Engineer: The target is a bacterial VOC family protein: MATNTPVCHFAIHADDCERALAFYRAVFGWRFVAWGPPGFWRIDTGQPGLEGALHGRHEPLSGAGMRGFECSISVADVESTCRSIERHGGQITQPPFLIEGVGRVARFTDPEGNAACAMQYLEDVVPGTFEAEP

The starting design is a 69-residue minibinder: SREALRRRQRNALIVLWKHVSDFPENEELRQLFKETEQALLEESEERFLEKATEVWELAKELYKERRAQ

Predicted starting complex, target first:
Amino acid sequence: MATNTPVCHFAIHADDCERALAFYRAVFGWRFVAWGPPGFWRIDTGQPGLEGALHGRHEPLSGAGMRGFECSISVADVESTCRSIERHGGQITQPPFLIEGVGRVARFTDPEGNAACAMQYLEDVVPGTFEAEP
Amino acid sequence: SREALRRRQRNALIVLWKHVSDFPENEELRQLFKETEQALLEESEERFLEKATEVWELAKELYKERRAQ
Repeated sequence: MATNTPVCHFAIHADDCERALAFYRAVFGWRFVAWGPPGFWRIDTGQPGLEGALHGRHEPLSGAGMRGFECSISVADVESTCRSIERHGGQITQPPFLIEGVGRVARFTDPEGNAACAMQYLEDVVPGTFEAEP
Repeated sequence: SREALRRRQRNALIVLWKHVSDFPENEELRQLFKETEQALLEESEERFLEKATEVWELAKELYKERRAQ
């Protein structure tokens, strides 16, 4: 393995969620499972260690709405990663925050302005592999 | 399985946190998020869903209000 920082999650923001579901099912064969609050789907792309989410877009694309997939990157040490992001021209937009039971997560923008997250899972937590059923 | 449920809940918390972090000064949203975390730690599926839904619904209202300004 050449890297220890895989993409572990991504989120698709959609104005019309049903239209987005239909597209990804038809073109890529992805599976979507509604789970949690109404208007939220989990995505199975078939890749172990990766799970997606799809939900409504919060801001219009003509403004601050998310373009592209909002990715999260698994890292060993989110504090060190944040320092490296700043050294290499990125900006931390939300500093590391402990989500109890999950891990420490930060939001950032790269030098091109793309938004993403860095996630340091708790030691006993393994990034989820999609499971369709218990 | 209990492990599969916990993995799903953790992924949901990550998504919810992104929404909560968009409204850092909102105390009610932060409190609901904390209660959702506690439901995960207590392994209460019913309470987790209840609180997660409350976070989601409040966040949606806050986004709606922001767009109207």

Where do they meet?

Analyst: The binder's first helix lies across target strands bearing His9, Glu70 and Arg107. Its second meets target Phe97, Ile99 and Glu100, and its third reaches the target loops around Trp35 and His58. All structures and outcomes here are computed, not measured.

Engineer: Binder Trp56 rests against target Pro37, His55 and His58 and hydrogen-bonds to the Pro38 backbone. Does W56L leave binding intact?

Analyst: No, it impairs predicted binding. Leucine touches only target Trp35 and Pro37, probably lacking the indole's reach and hydrogen-bond donor. The starting design remains the parent sequence, which changes only when a candidate beats it.

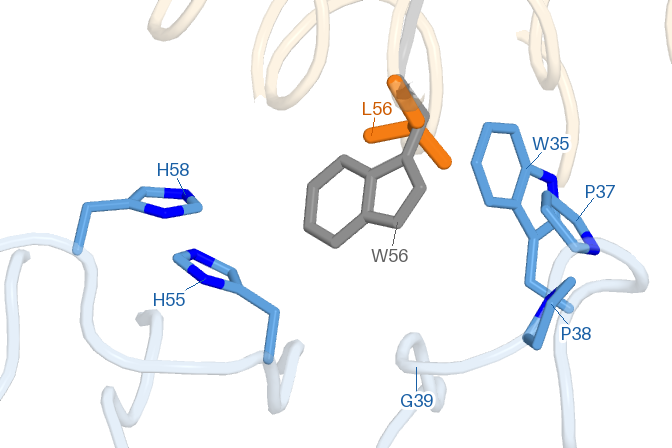
W56L near target Pro37 and His55, with the old side chain gray, the new one orange and target residues blue. The close-ups each come from a single predicted structure, whose polar contacts are dashed; the discussion ignores those that don't recur across predictions.

Engineer: Binder Arg7 touches target Gly128 and pairs with Glu131, while binder Asn11 hydrogen-bonds to target Glu51. Where does R7A with N11H land?

Analyst: On par with the parent sequence, by prediction. Alanine touches target Thr129, and histidine hydrogen-bonds to target His9 and the Gly52 backbone. Binder Arg8 takes over the salt bridge, perhaps compensating.

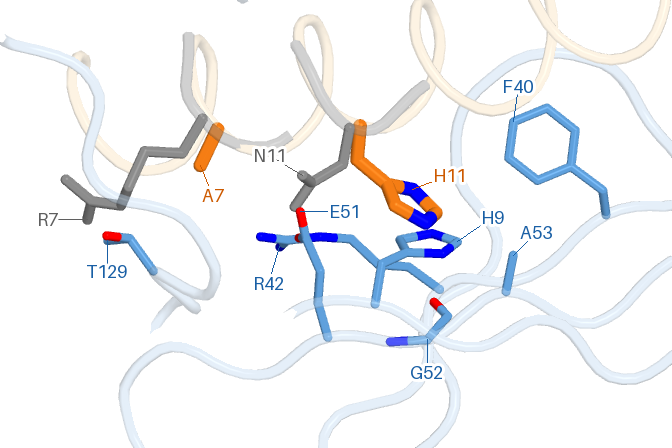
N11H and R7A near target His9, Glu51 and Thr129.

Engineer: Binder Arg47 has no stable contact with the target. How would you describe the impact of R47K?

Analyst: Negligible, the predictions suggest. Lysine keeps the charge and finds no partner either.

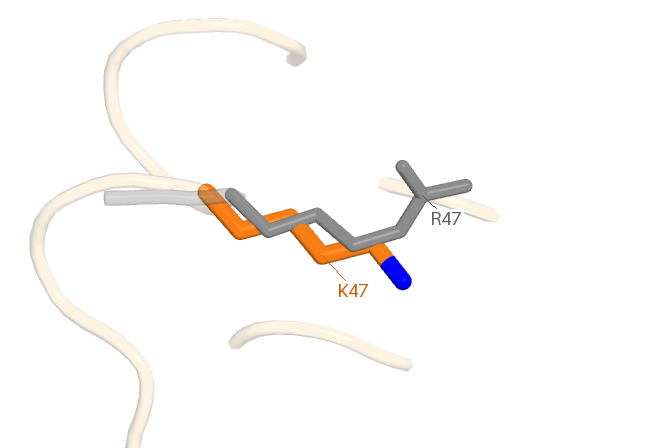
R47K, with no target residue close enough to draw.

Engineer: Binder Trp17 sits among target Gln94, Phe97, Ile99 and Val105, and binder Trp56 against target Pro37 and His55. Does binding survive W17R with W56T?

Analyst: No, predicted binding is far worse, and the binder cannot be placed reliably. Replacing two large aromatics with polar residues probably removes important packing, though their shares cannot be separated.

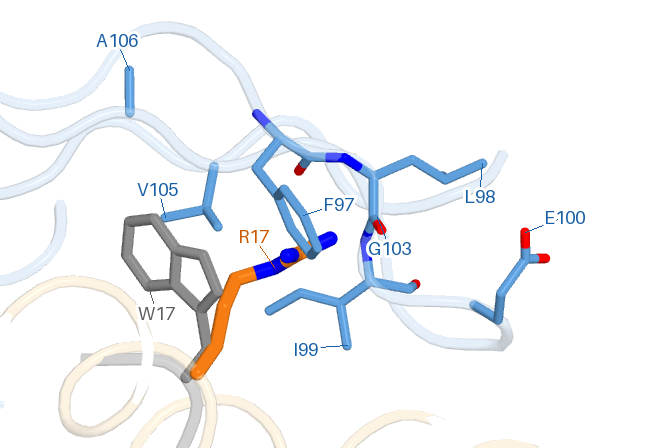
W17R, overlaid on the parent sequence's pose, near target Phe97, Ile99 and Val105.

Engineer: Binder Val15 touches target Phe40, and binder His19 hydrogen-bonds to target His58. Where does V15Y with H19K fall?

Analyst: Level with the parent sequence, as modelled. Tyrosine also reaches target His55, while lysine touches His58 without the hydrogen bond. Gain and loss may cancel.

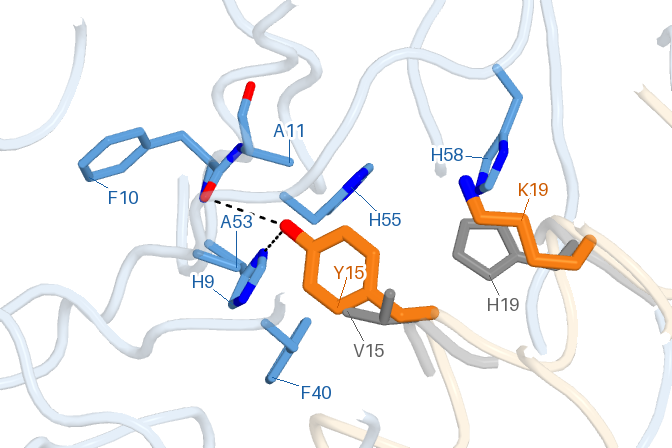
V15Y and H19K near target Phe40, His55 and His58.

Engineer: Binder Glu37 lies against target Glu100 and hydrogen-bonds to its backbone. What is the impact of E37I?

Analyst: It is expected to be negligible. Isoleucine meets target Ile99 and Glu100, and the nonpolar contact may offset the lost bond.

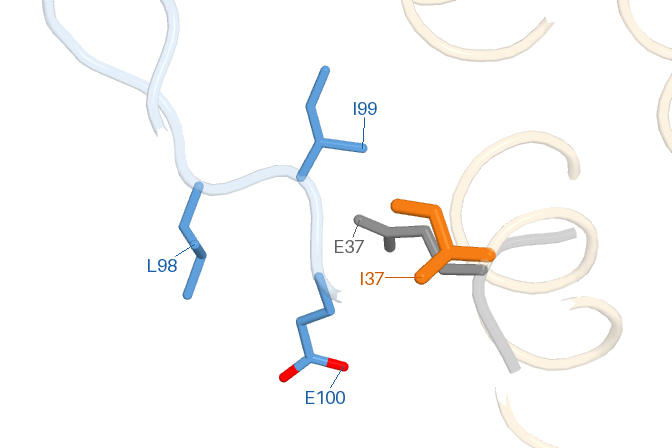
E37I near target Ile99 and Glu100.

Engineer: Binder Arg10 touches target Val102 and Val125, and binder Leu49 touches target Gly36. Does R10L with L49H preserve binding?

Analyst: No, predicted binding weakens. The new leucine keeps Val102 but loses Val125, and histidine still meets Gly36. Shorter reach at position 10 or added polarity at 49 could be responsible.

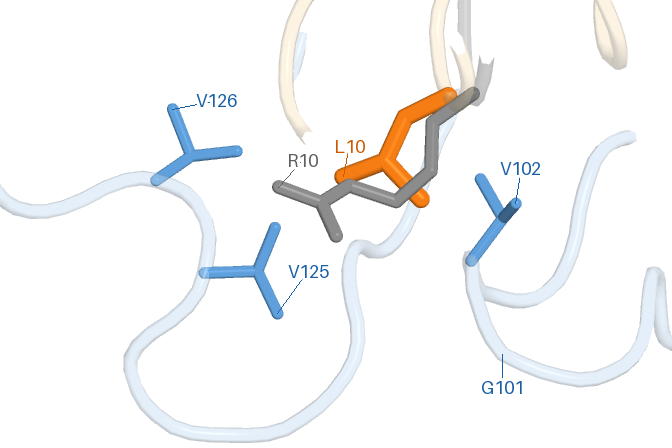
R10L near target Val102 and Val125.

Engineer: Binder Arg7 pairs with target Glu131, and binder Trp17 covers the target's Phe97 patch. Where does R7K with W17F rank?

Analyst: About equal to the parent sequence in the predictions. Lysine holds no lasting contact, but phenylalanine keeps target Gln94, Phe97, Ile99 and Val105, so a smaller aromatic seems sufficient.

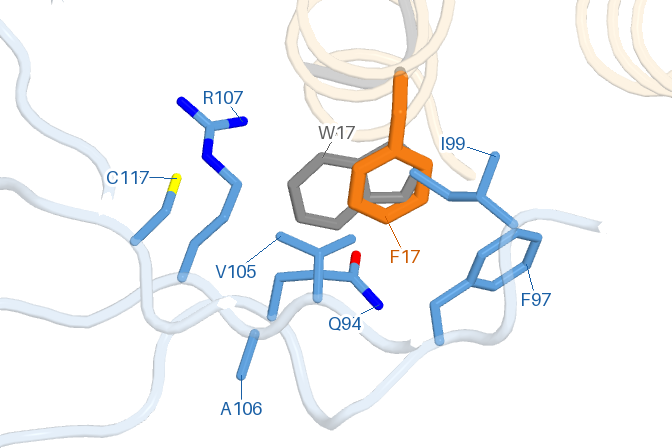
W17F near target Phe97, Ile99 and Val105.

Engineer: Binder Arg8 lies against target Trp35 and the similarly charged Arg42, and binder Ala12 also touches Trp35. How would you describe the impact of R8E with A12V?

Analyst: Strongly positive, by prediction. Glutamate forms a salt bridge with Arg42, and valine reaches target Pro37 and Phe40 as well as Trp35. Relief of charge repulsion and fuller hydrophobic packing are both plausible causes, but neither edit is isolated. This candidate becomes the parent sequence.

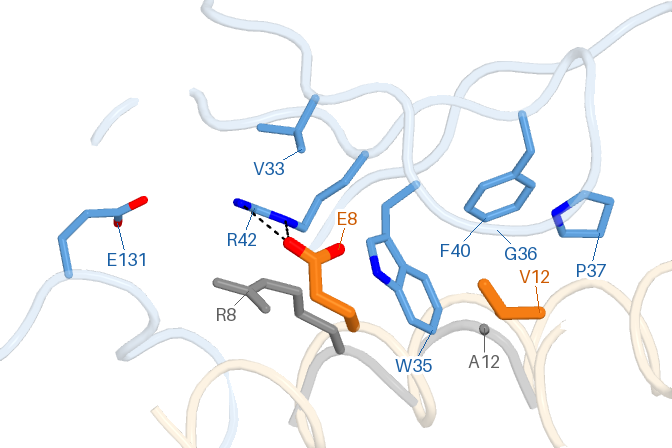
R8E and A12V near target Trp35, Pro37, Phe40 and Arg42.

Engineer: Binder Leu5 now touches target Trp35, and binder Tyr63 touches target His58 and Glu59. Does L5F with Y63W leave binding intact?

Analyst: No, modelled binding falls sharply. Phenylalanine loses hold of Trp35. Tryptophan keeps the tyrosine's partners, but binder Arg66 loses its salt bridge to Glu59. Extra bulk may fit poorly at either position.

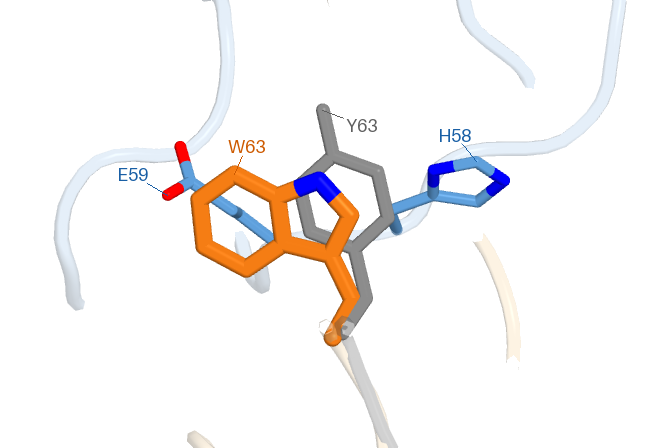
Y63W near target His58 and Glu59.

Engineer: Binder Glu8 touches target Trp35 and pairs with Arg42. Where does E8A land relative to the parent sequence?

Analyst: Above it in the predictions, so the edit is carried forward. Alanine keeps both neighbors without the salt bridge and adds target Pro134. Binder Ala4 also reaches Pro134, and binder Arg7 pairs with target Glu131. The Arg42 bridge thus looks dispensable, and a small neutral residue may let the target's tail settle closer.

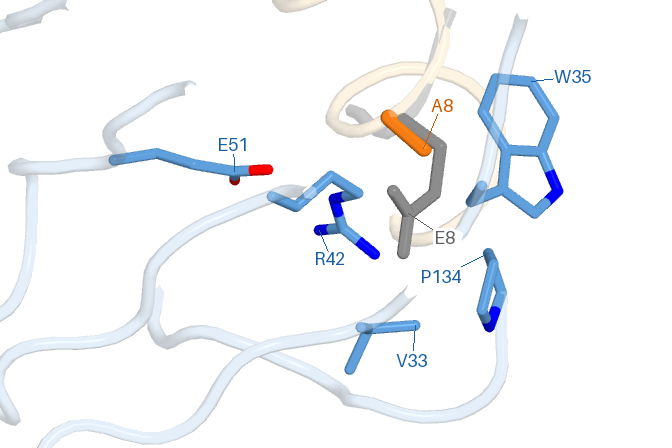
E8A near target Trp35, Arg42 and Pro134.

Engineer: Binder Gln9 touches target Trp35, while binder Lys18 pairs with target Glu70 and contacts Arg107. What effect does Q9M with K18R have?

Analyst: A negligible one, as computed. Methionine stays on Trp35, and arginine keeps the salt bridge while adding a hydrogen bond to target Ser72. Binder Trp56 loses its bond to target Pro38.

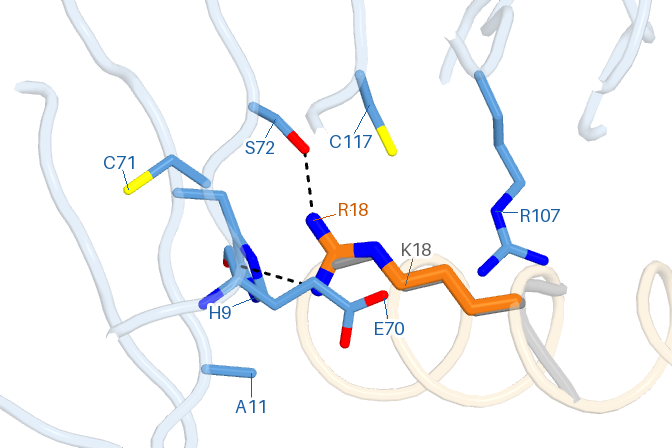
K18R near target Glu70, Ser72 and Arg107.

Engineer: Binder Arg7 now contacts target Gly128, Thr129 and Glu131, and binder Trp17 contacts target Phe97, Ile99 and Val105. Does binding hold with R7S and W17F?

Analyst: Yes, predicted binding is essentially untouched. Serine gives up the salt bridge but hydrogen-bonds to the Gly128 and Thr129 backbones, possibly compensating. Phenylalanine keeps the patch and adds target Gln94 and Arg107.

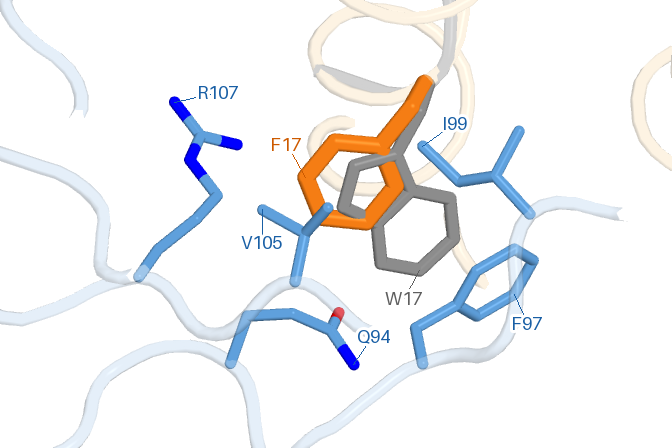
W17F near target Gln94, Phe97 and Arg107.

Engineer: Returning to binder Lys18, paired with target Glu70, where does K18R alone land?

Analyst: On par with the parent sequence, as modelled. The bond to target Ser72 reappears without evident benefit. Either positive side chain seems to suit Glu70.

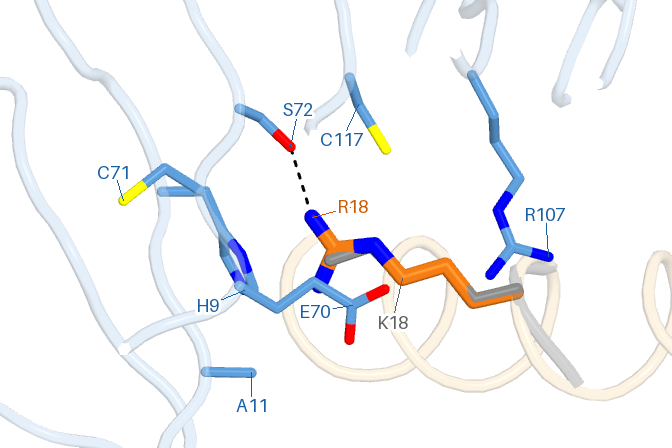
K18R beside target Glu70, Ser72 and Cys117.

Engineer: Binder Ser21 hydrogen-bonds to target Gln94 and Arg107, and binder Arg7 pairs with target Glu131. What is the impact of R7K with S21G?

Analyst: Negligible, by prediction. Lysine retains only the bond to the target's Thr129 backbone, and glycine just grazes the serine's partners. Binder Trp17 gains contact with Gln94, which may cushion the loss.

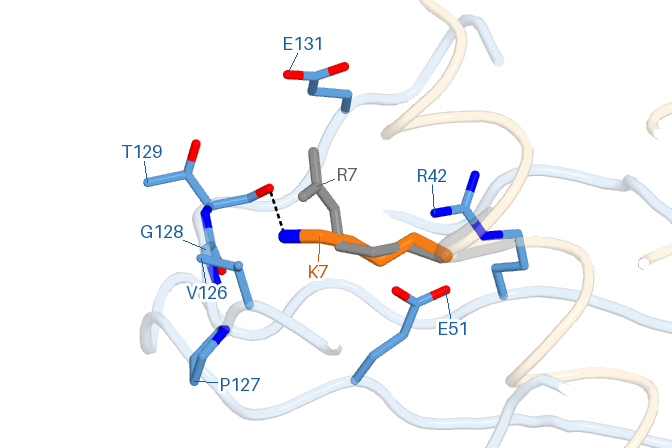
R7K near target Gly128, Thr129 and Glu131.

Engineer: Binder Trp17 rests on target Phe97, Ile99 and Val105. Does W17F alone leave binding intact?

Analyst: Yes, computed binding is about the same. Phenylalanine again covers those residues plus target Gln94 and Arg107, suggesting that this patch accepts either ring.

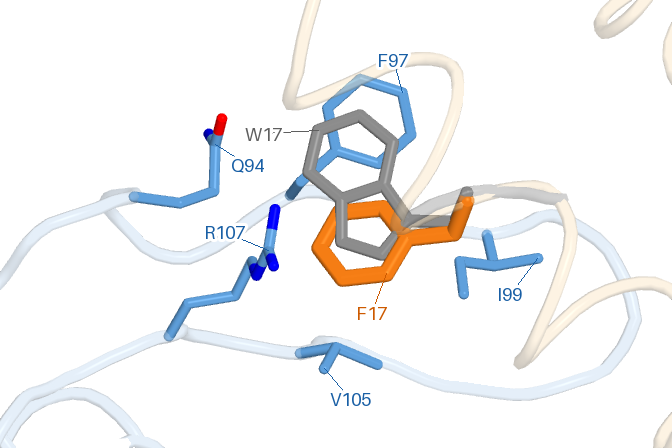
W17F among target Phe97, Ile99 and Val105.

Engineer: Binder Leu13 touches target Ile99 and Val102. Binder Arg67 hydrogen-bonds to the target's His58 backbone and lies along Glu59 and Pro60. Where does L13Y with R67V rank?

Analyst: Below the parent sequence in the predictions. Tyrosine loses Val102, and valine keeps the packing but not the hydrogen bond. Binder Ile14 and Phe33 also lose target Val102 and Ile99, respectively. Tyrosine may disturb this hydrophobic cluster, though either edit could contribute.

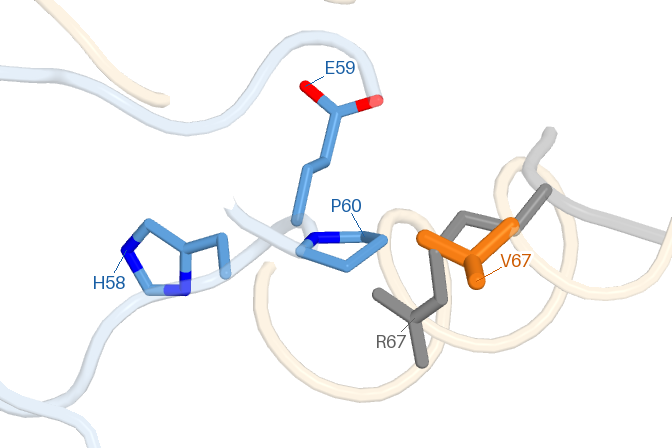
R67V near target His58, Glu59 and Pro60.

Engineer: Binder Arg47 still lacks a stable target partner. What does R47K do in this parent sequence?

Analyst: Its predicted impact is negligible, presumably because lysine also stays out of the interface.

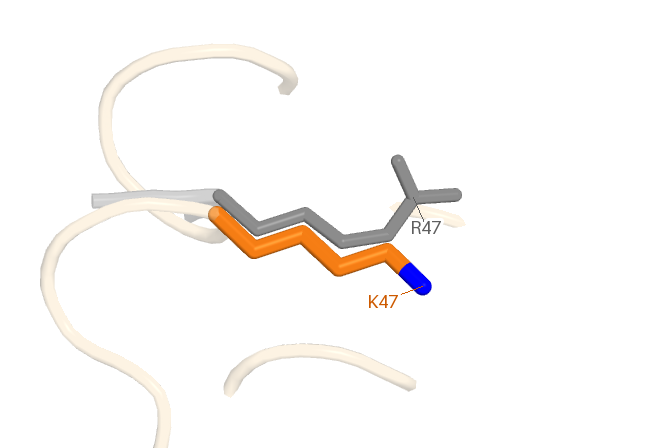
R47K, with no target residue within drawing range.

Engineer: Binder Leu13 meets target Ile99 and Val102, and binder Leu49 meets target Trp35 and Gly36. Does L13Y with L49T preserve binding?

Analyst: No, predicted binding is far weaker. Tyrosine keeps both partners, but binder Phe33 again loses Ile99, and binder Glu37 sits near the like charge of target Glu100. Threonine loses Trp35. Crowding at 13 and thinner packing at 49 may both matter.

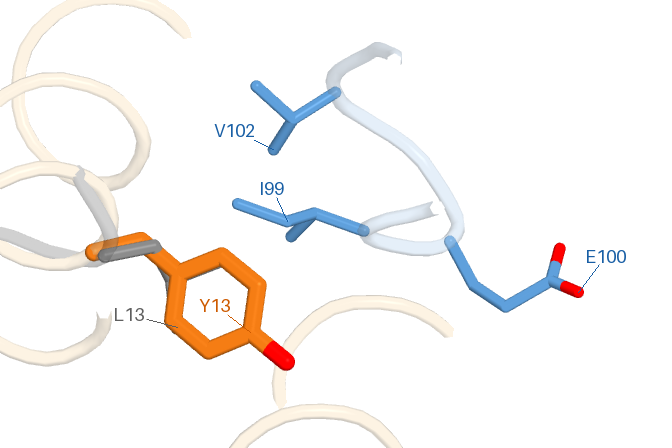
L13Y near target Ile99, Glu100 and Val102.

Engineer: Which design comes out best overall?

Analyst: The one carrying R8A and A12V relative to the start, with a confidently modelled interface and far better predicted binding: SREALRRAQRNVLIVLWKHVSDFPENEELRQLFKETEQALLEESEERFLEKATEVWELAKELYKERRAQ

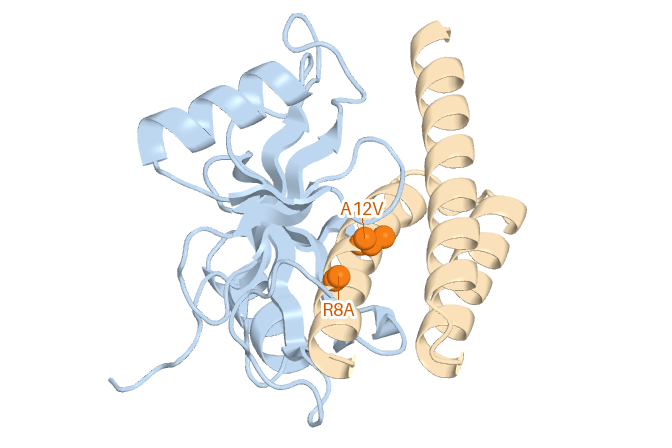
The whole final complex, with the target pale blue, the binder pale orange and side chains that differ from the start as orange spheres.

Engineer: What does this target want from a binder?

Analyst: The predictions favor close nonpolar packing around target Trp35, Pro37 and Phe40, supplied by binder Leu5, Val12, Leu49 and the large Trp56. At binder position 8, beside target Arg42, they favor small, neutral alanine, even over a salt bridge. For the target's Phe97, Ile99 and Val102 patch, they favor binder Leu13 and either tryptophan or phenylalanine at 17. Lysine or arginine at binder position 18 suits target Glu70, and binder position 7 tolerates varied side chains.

They argue against shrinking binder Trp56. With less certainty, because these edits come in pairs, they also disfavor arginine at 17, tyrosine at 13, polar residues at 49, extra bulk at 5 or 63, and shorter nonpolar replacements for binder Arg10 or Arg67.